Side-chain recognition between a minibinder and an archaeal arginine decarboxylase

Target, arginine decarboxylase from Archaea: MRELVYKAQKAFIGATSTEGSSYIDCFDKCLVKLGLGNVSIFKITSILPPNIRIVTSPDEINVSSGVNIPAVYTFHLSDAPGETIASAVTVGKTKNGPTLVTESSGKTETGVVKQSNADLERMAHSRDLAIHERLVKSTECTVKEKACTLAIVAEIG

Starting design, a helical minibinder of 86 residues: QERRESLEKLLEIFQEMAEEFGGSEFAPILEQMEQIIKRMLSEDSEKSRELKEELLEQLERGRAAFPDNPRAQNFLSLMITLLEQV

Predicted starting complex, target first:
């Protein structure tokens, strides 16, 4: 059996934050802002195909409504006024191996970016892989009433 | 207490889903899920681990039941993701 799995050629990376009237509303608005509001997102683990092309503009998400999109993502939800919340994803391309993706959510952008990078280095070390290209997307907001931070890497083709 | 906060957040999101979808074929699955979450809030950590597996099974069944509804799919995925943090 050679290959039974989907092999994406292109992935979108992005992060955003919203306020909303409910947790579901906040989360949905984050997807809409990133151009992913009309697709079904399925969470996958941290491994993407080698040499996948990474795009950063929602305009490059050229997929039909209702399709199923595999994604590595994280989010943080809060209704505590004045609280800072944050999410990050990091992509690490390796020279002779898969593309690695890590994510973190928490209280500060600095903290989640640090954690995501540390996890990426750990993954690379465990696999004897060298990261030669890195891309980070992160977001932070201060909660007013109800808010969501979302960071995602979505396989779009 | 992080566990308790995560479960309470999960219950709130579940109740928001139930309000939006409760008058549909979702209703029996949603009722089962609510009972499991409430039991997870009241049981010790060992029993809660068993309930977590049961809840994950019900969430996957719910996702399979609505393959053409992206909003329902995304909300069920949200709940699965939160539950994995528990």
């Amino acid at each position: 059996m050679r290959e039974l799995v989907y092999k994406a050629q292109k992935a979108f990376i992005g992060a955003t934050s919203t306020e909303g009237s409910s947790y579901i509303d906040c989360f949905d608005k984050c997807l809409v802002k990133l151009g992913l509001g009309n697709v079904s997102i399925f969470k996958i683990t941290s491994i993407l195909p080698p040499n996948i092309r990474i795009v950063t503009s929602p305009d490059e998400i050229n997929v039909s409504s209702g399709v199923n999109i595999p994604a590595v993502y994280t989010f943080h939800l809060s209704d505590a006024p004045g609280e800072t919340i944050a999410s990050a994803v990091t992509v690490g391309k390796t020279k002779n191996g898969p593309t690695l993706v890590t994510e973190s959510s928490g209280k500060t952008e600095t903290g989640v970016v640090k954690q995501s990078n540390a996890d990426l280095e750990r993954m690379a070390h465990s696999r004897d892989l060298a990261i030669h290209e890195r891309l980070v997307k992160s977001t932070e907001c201060t909660v007013k009433e109800k808010a969501c931070t979302l960071a995602i890497v979505a396989e779009i083709g | 207490q992080e566990r308790r906060e995560s479960l309470e957040k999960l219950l709130e999101i579940f109740q928001e889903m139930a309000e939006e979808f409760g008058g549909s074929e979702f209703a029996p699955i949603l009722e089962q899920m609510e009972q499991i979450i409430k039991r997870m809030l009241s049981e010790d950590s060992e029993k809660s681990r068993e309930l977590k597996e049961e809840l994950l099974e019900q969430l996957e069944r719910g996702r399979a039941a609505f393959p053409d509804n992206p909003r329902a799919q995304n909300f069920l995925s949200l709940m699965i993701t939160l539950l994995e943090q528990v």

The site on the target combined a helix, bearing Y23, I24, D25, F27, D28 and L31, with strands bearing I41, K43, Y73, F75 and L77. Nearby loops contributed S22, V39, D79 and K146. The starting design met this surface mainly through its first helix, which lay against target Y23 and I24, and its fourth, which reached from the target helix across to the strands. All structures and effects described here were predicted, and none rests on a binding measurement.

Each candidate was made by one or more swaps in the parent sequence, meaning the best design up to that point, and was compared with it. Swaps always refer to binder residues.

1. The predicted effect of K9F/E16L/Q73E was strongly negative. In the parent sequence, binder K9 lay against target Y23 and hydrogen-bonded to the backbone of target L77. Binder E16 formed a salt bridge with target K146 and hydrogen bonds to the backbone of target Y23 and I24, while binder Q73 rested against target S40. The candidate could not be placed reliably on the target. Phenylalanine and leucine side chains cannot make such polar bonds, which may explain the loss, but no single swap could be blamed. The starting design remained the parent sequence.

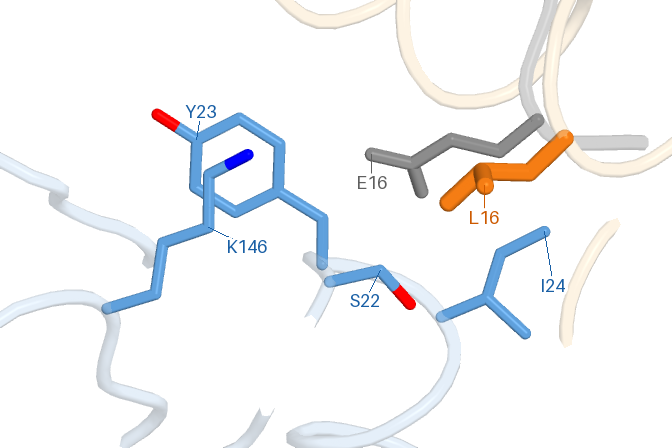
E16L, overlaid on the earlier pose, near target S22, Y23, I24 and K146, with the old side chain gray, the new one orange and target residues blue. These views use one predicted model apiece and draw its polar contacts as dashes; a bond that most other predictions lack is treated as absent in the text.

2. E16Y, in the first helix, had a negative predicted effect and was not kept. Again no dependable binding arrangement emerged. A carboxylate can accept hydrogen bonds from backbone NH groups and pair with a lysine, and binder E16 had apparently done both, at target Y23 and I24 and at target K146. Tyrosine is bulkier and uncharged. Like the leucine before it, it probably could not replace that polar anchor.

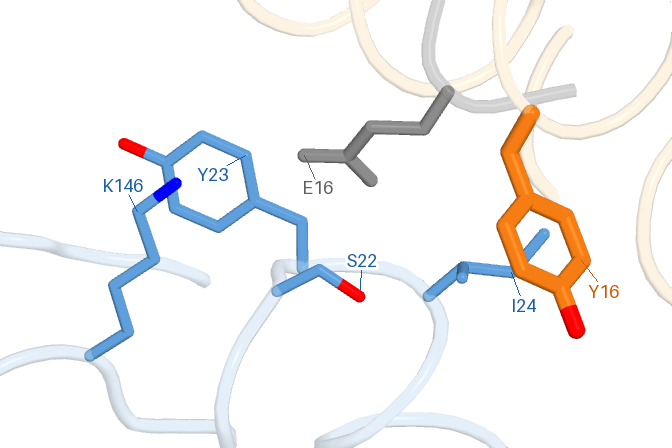
Binder swap E16Y with target S22, Y23, I24 and K146.

3. For L78Q, in the fourth helix, the predicted effect was negative and large. Binder L78 had been seated against the rings of target F27 and F75, whereas the glutamine candidate had no trustworthy pose. Burying an amide among aromatic rings costs it its hydrogen bonds to water and offers little in return, a likely reason for the result. The swap was dropped.

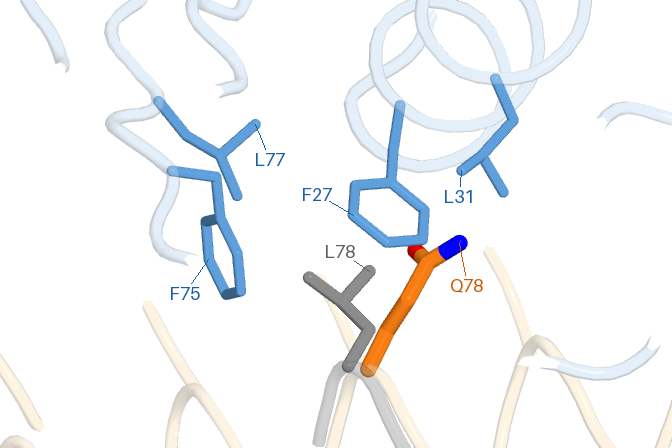
L78Q, overlaid on the earlier pose, among target F27, L31, F75 and L77.

4. L78M produced a large positive predicted effect. Methionine kept the contacts with target F27 and F75, and binder K9 additionally came to rest against target L77. Since position 78 retained the same partners, the contacts alone did not account for the size of the gain. Methionine is longer and more flexible than leucine, and its polarizable sulfur suits aromatic rings, so it may have fitted them more closely. Glutamine has a similar shape, which suggested that nonpolar character mattered as well as reach. This candidate became the parent sequence.

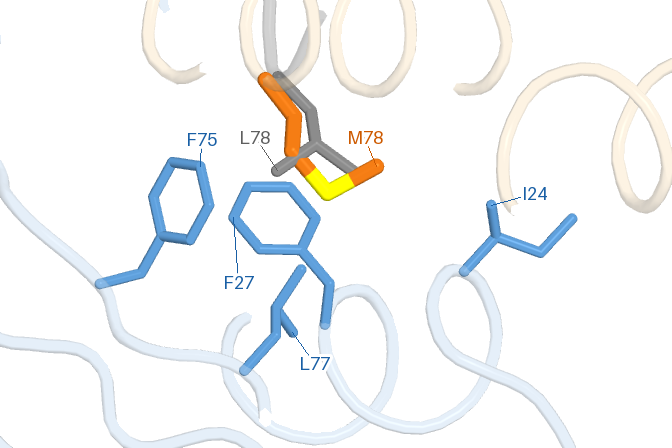
Binder swap L78M among target I24, F27, F75 and L77.

5. With S24T, the predicted effect was neutral. This binder position lay in a loop, and neither serine nor threonine held a lasting contact with the target. The contact between binder K9 and target L77 disappeared without evident cost, which argued against its having driven the previous gain. The parent sequence stayed as it was.

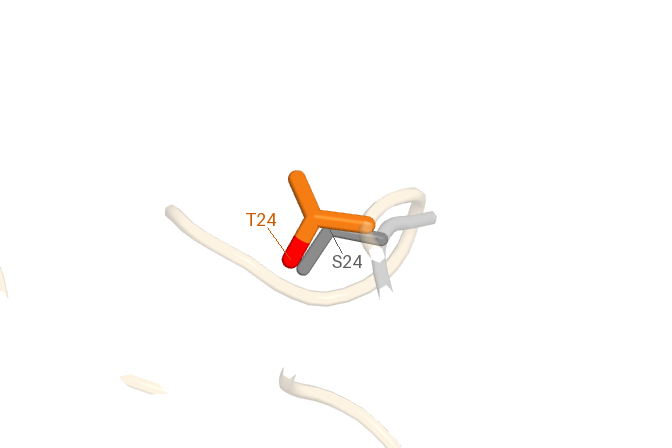
Binder swap S24T, with no target residue near enough to be drawn.

6. N74L, in the fourth helix, was positive in its predicted effect. The asparagine had touched target L31 and hydrogen-bonded to the backbone of target V39 and I41. Leucine gave up those bonds and settled against I24, F27 and D28 on the target helix. The first helix of the binder also changed partners: I13 gained target L77, M17 gained target Y23 and F21 gained target I24, while K9 lost its hold on target Y23 and L77. The broader nonpolar contact appeared to outweigh the lost hydrogen bonds, whose net value is often modest because the same groups can bond to water when unbound. N74L was carried forward alongside L78M.

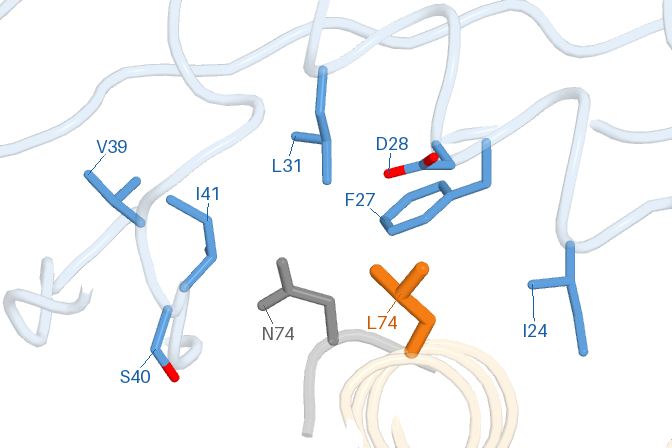
Binder swap N74L with target I24, F27, D28, L31, V39, S40 and I41.

7. A strongly negative predicted effect followed R71Y, also in the fourth helix. In the parent sequence, binder R71 lay along target I24 and formed a salt bridge with target D25. Tyrosine preserved the contact with I24 but had no charge to offer D25. Binder M78 also lost touch with target Y23, and a new hydrogen bond from binder E20 to target S22 did not compensate. Covering the isoleucine was apparently insufficient without the ion pair, and the arginine was retained.

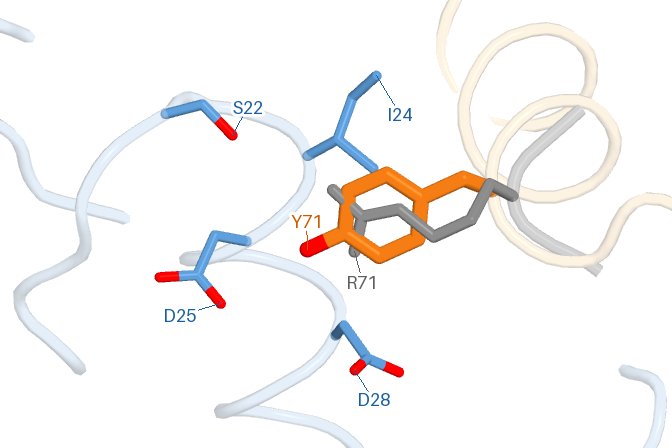
Binder swap R71Y beside target S22, I24, D25 and D28.

8. E20L/R63Q/R71K likewise had a large negative predicted effect. Binder E20 had only grazed target S22 and I24, and binder R63 had been at the fringe of target I41 and F42. Their replacements made no persistent contact. Nor did the lysine at position 71, although it kept the positive charge. Binder K9 regained target Y23 and L77, but binder E16 lost its bridge to target K146, and both E16 and M17 of the binder parted from target Y23. Arginine's longer reach and flat guanidinium group may have been needed to engage target I24 and D25 together, though the accompanying swaps left this uncertain. None of the three was adopted.

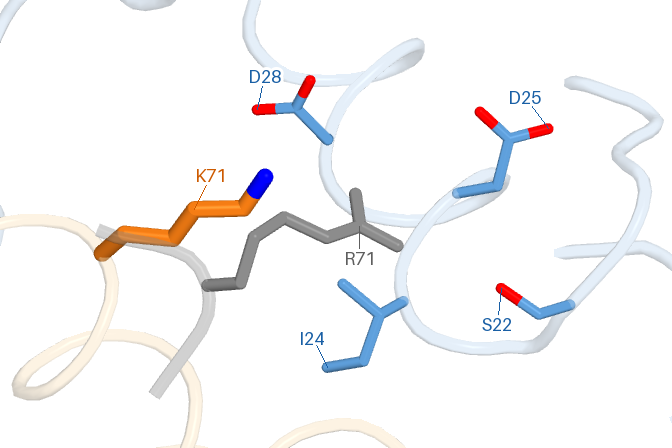
Binder swap R71K beside target S22, I24, D25 and D28.

9. The predicted effect of E20M/R71E/L74S was sharply negative, and the candidate was set aside. No reliable complex was obtained, so only the old contacts could guide an explanation. Glutamate at binder position 71 would put a negative charge near target D25 and D28, and serine at 74 would remove most of the nonpolar surface that had met target I24 and F27. Either could have been damaging. Binder position 20 had been peripheral, but its share could not be separated from theirs.

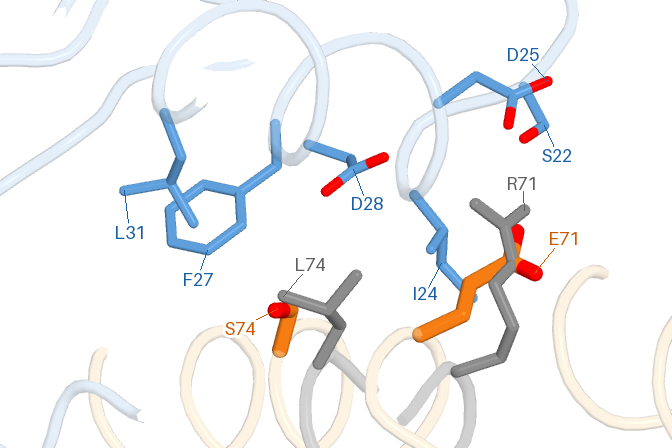
L74S and R71E, overlaid on the earlier pose, near target S22, I24, D25, F27, D28 and L31.

10. S77N, in the fourth helix, proved neutral in its predicted effect. Binder S77 by then only brushed target I41 and Y73, whereas the longer asparagine hydrogen-bonded to the backbone of target I41. The new bond may simply have repaid the cost of displacing water. The parent sequence was left unchanged.

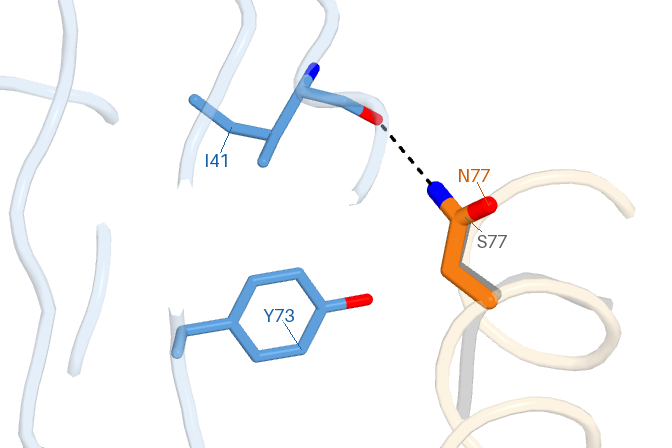
Binder swap S77N next to target I41 and Y73.

11. For P70R/S77N/T81V, all in the fourth helix, the predicted effect was positive. Binder P70 had made no lasting contact, but arginine there formed a salt bridge with target D28 and hydrogen bonds to the backbone of target G37 and V39. Binder N77 again bonded to the backbone of target I41. Valine at binder position 81 gave up the threonine's hydrogen bond to target Y73, stayed against target Y73 and F75, and added target K43. A salt bridge between binder E84 and that lysine was lost.

Because S77N alone had been neutral, the gain probably involved one or both of the other swaps. Arginine suited an acidic side chain flanked by backbone carbonyls, and valine suited the aromatic rings, but neither was tested alone. All three swaps entered the parent sequence.

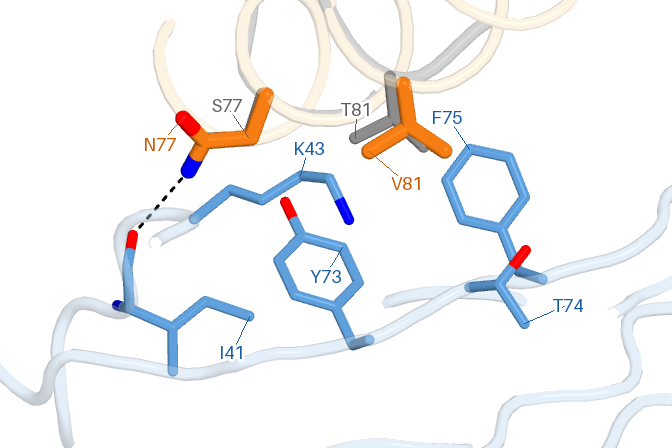
Binder swaps T81V and S77N with target I41, K43, Y73, T74 and F75.

12. K9I, in the first helix, gave a negative predicted effect and was not kept. Binder K9 now made only marginal contact with target D79, and isoleucine did not engage the target. Elsewhere, binder M78 lost target I24 and binder V81 lost target K43. The lysine may have offset the repulsion between target D79 and the nearby binder E12 and E16, although so faint a contact left the explanation tentative.

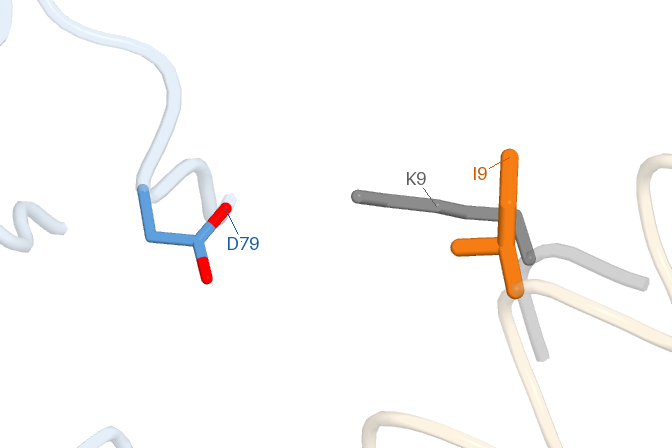
Binder swap K9I near target D79.

13. The predicted effect of E31A was negligible. This position in the binder's second helix stayed clear of the target with either side chain, so removing the charge altered no contact. The parent sequence kept its glutamate.

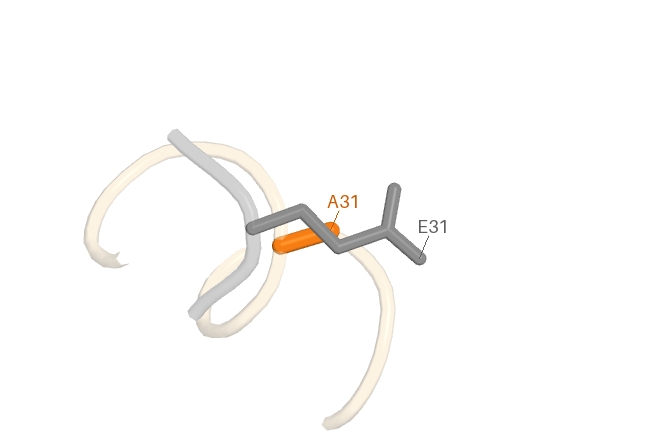
Binder swap E31A, with no target residue close enough to appear.

14. M17F, in the first helix, had a predicted effect that was strongly negative. Binder M17 had spanned target Y23 and I24, but phenylalanine met only I24. A hydrogen bond gained between binder E16 and the backbone of target Y23 did not make up the difference. Both side chains are nonpolar, so shape was the likelier cause: a rigid ring may have been unable to follow a surface that the flexible chain could. Methionine stayed.

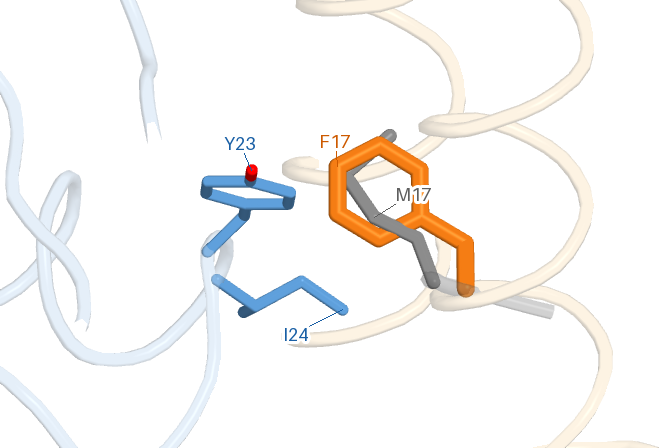
Binder swap M17F against target Y23 and I24.

15. E5R left the prediction essentially unchanged. Neither glutamate nor arginine at this early position in the binder's first helix held a contact with the target, so the reversed charge had no evident partner to attract or repel. It was not carried forward.

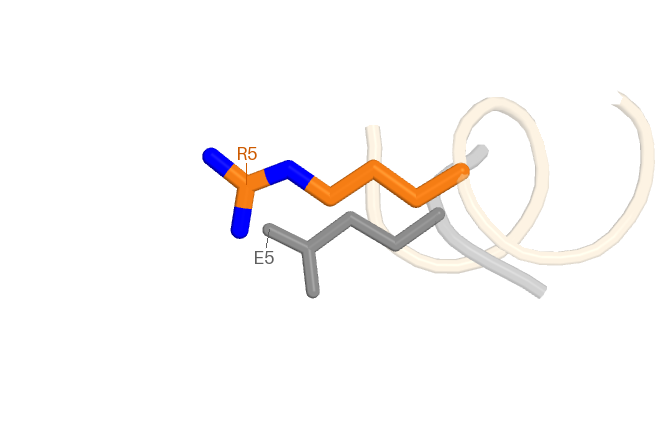
Binder swap E5R, with no target residue within drawing range.

16. When E5R/E20D/Q32E were combined, the predicted effect was negative. Binder positions 5 and 32 remained away from the target, and aspartate at 20 skimmed target S22 and I24 much as glutamate had. The contacts did not explain the decline. E5R alone had been neutral, which pointed toward the other swaps or the combination. Aspartate favors helices less than glutamate does, but that cause was not isolated. The parent sequence stood.

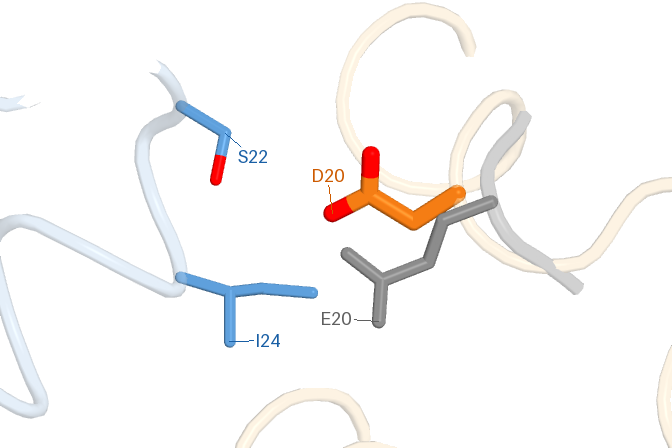
Binder swap E20D near target S22 and I24.

17. A64E, in the third helix, was neutral in its predicted effect and was not adopted. Neither side chain engaged the target. Binder I13 lost its contact with target L77, apparently at little cost.

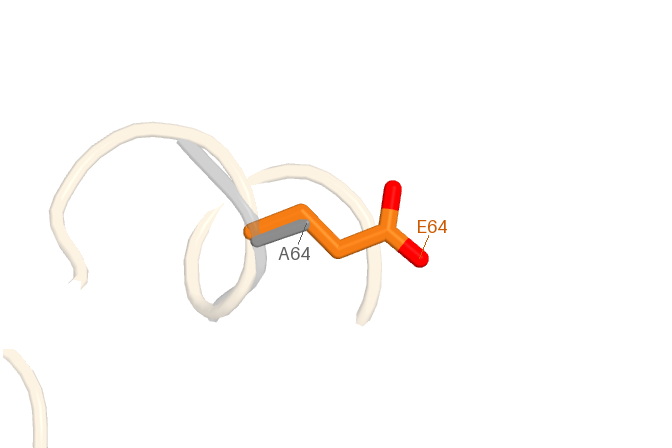
Binder swap A64E, with no target residue nearby to draw.

The best design overall was candidate 11, which carried P70R/N74L/S77N/L78M/T81V relative to the start. All five swaps lay in the fourth helix. Their combined predicted effect was large and positive, and the interface was modelled with confidence.

Final design: QERRESLEKLLEIFQEMAEEFGGSEFAPILEQMEQIIKRMLSEDSEKSRELKEELLEQLERGRAAFPDNRRAQLFLNMMIVLLEQV

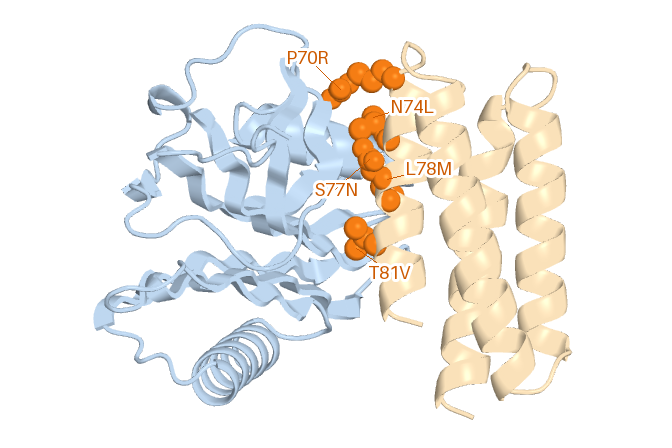
The whole final complex, with the target pale blue, the binder pale orange and side chains that differ from the start as orange spheres.

The predictions favored a continuous nonpolar face against this target. Methionine at binder position 78 formed its center, reaching target Y23, I24, F27, F75 and L77. Leucine at 74 covered the target helix, and binder V81 and L82 met the aromatic surface of the strands. From the first helix, I13, a flexible M17 and F21 together covered target Y23 and I24, as did binder F75 at I24.

Around that face, the predictions favored matched charges: glutamate at binder position 16 for target K146, arginine at 71 for target D25, and lysine at 9 near target D79. Arginine at 70 for target D28 and valine at 81 were supported only jointly, while position 77 accepted serine or asparagine. The predictions argued against a polar side chain at 78, a rigid ring at 17, and giving up the charges at 9, 16 or 71. Single swaps away from the interface, at binder positions 5, 24, 31 and 64, made little predicted difference.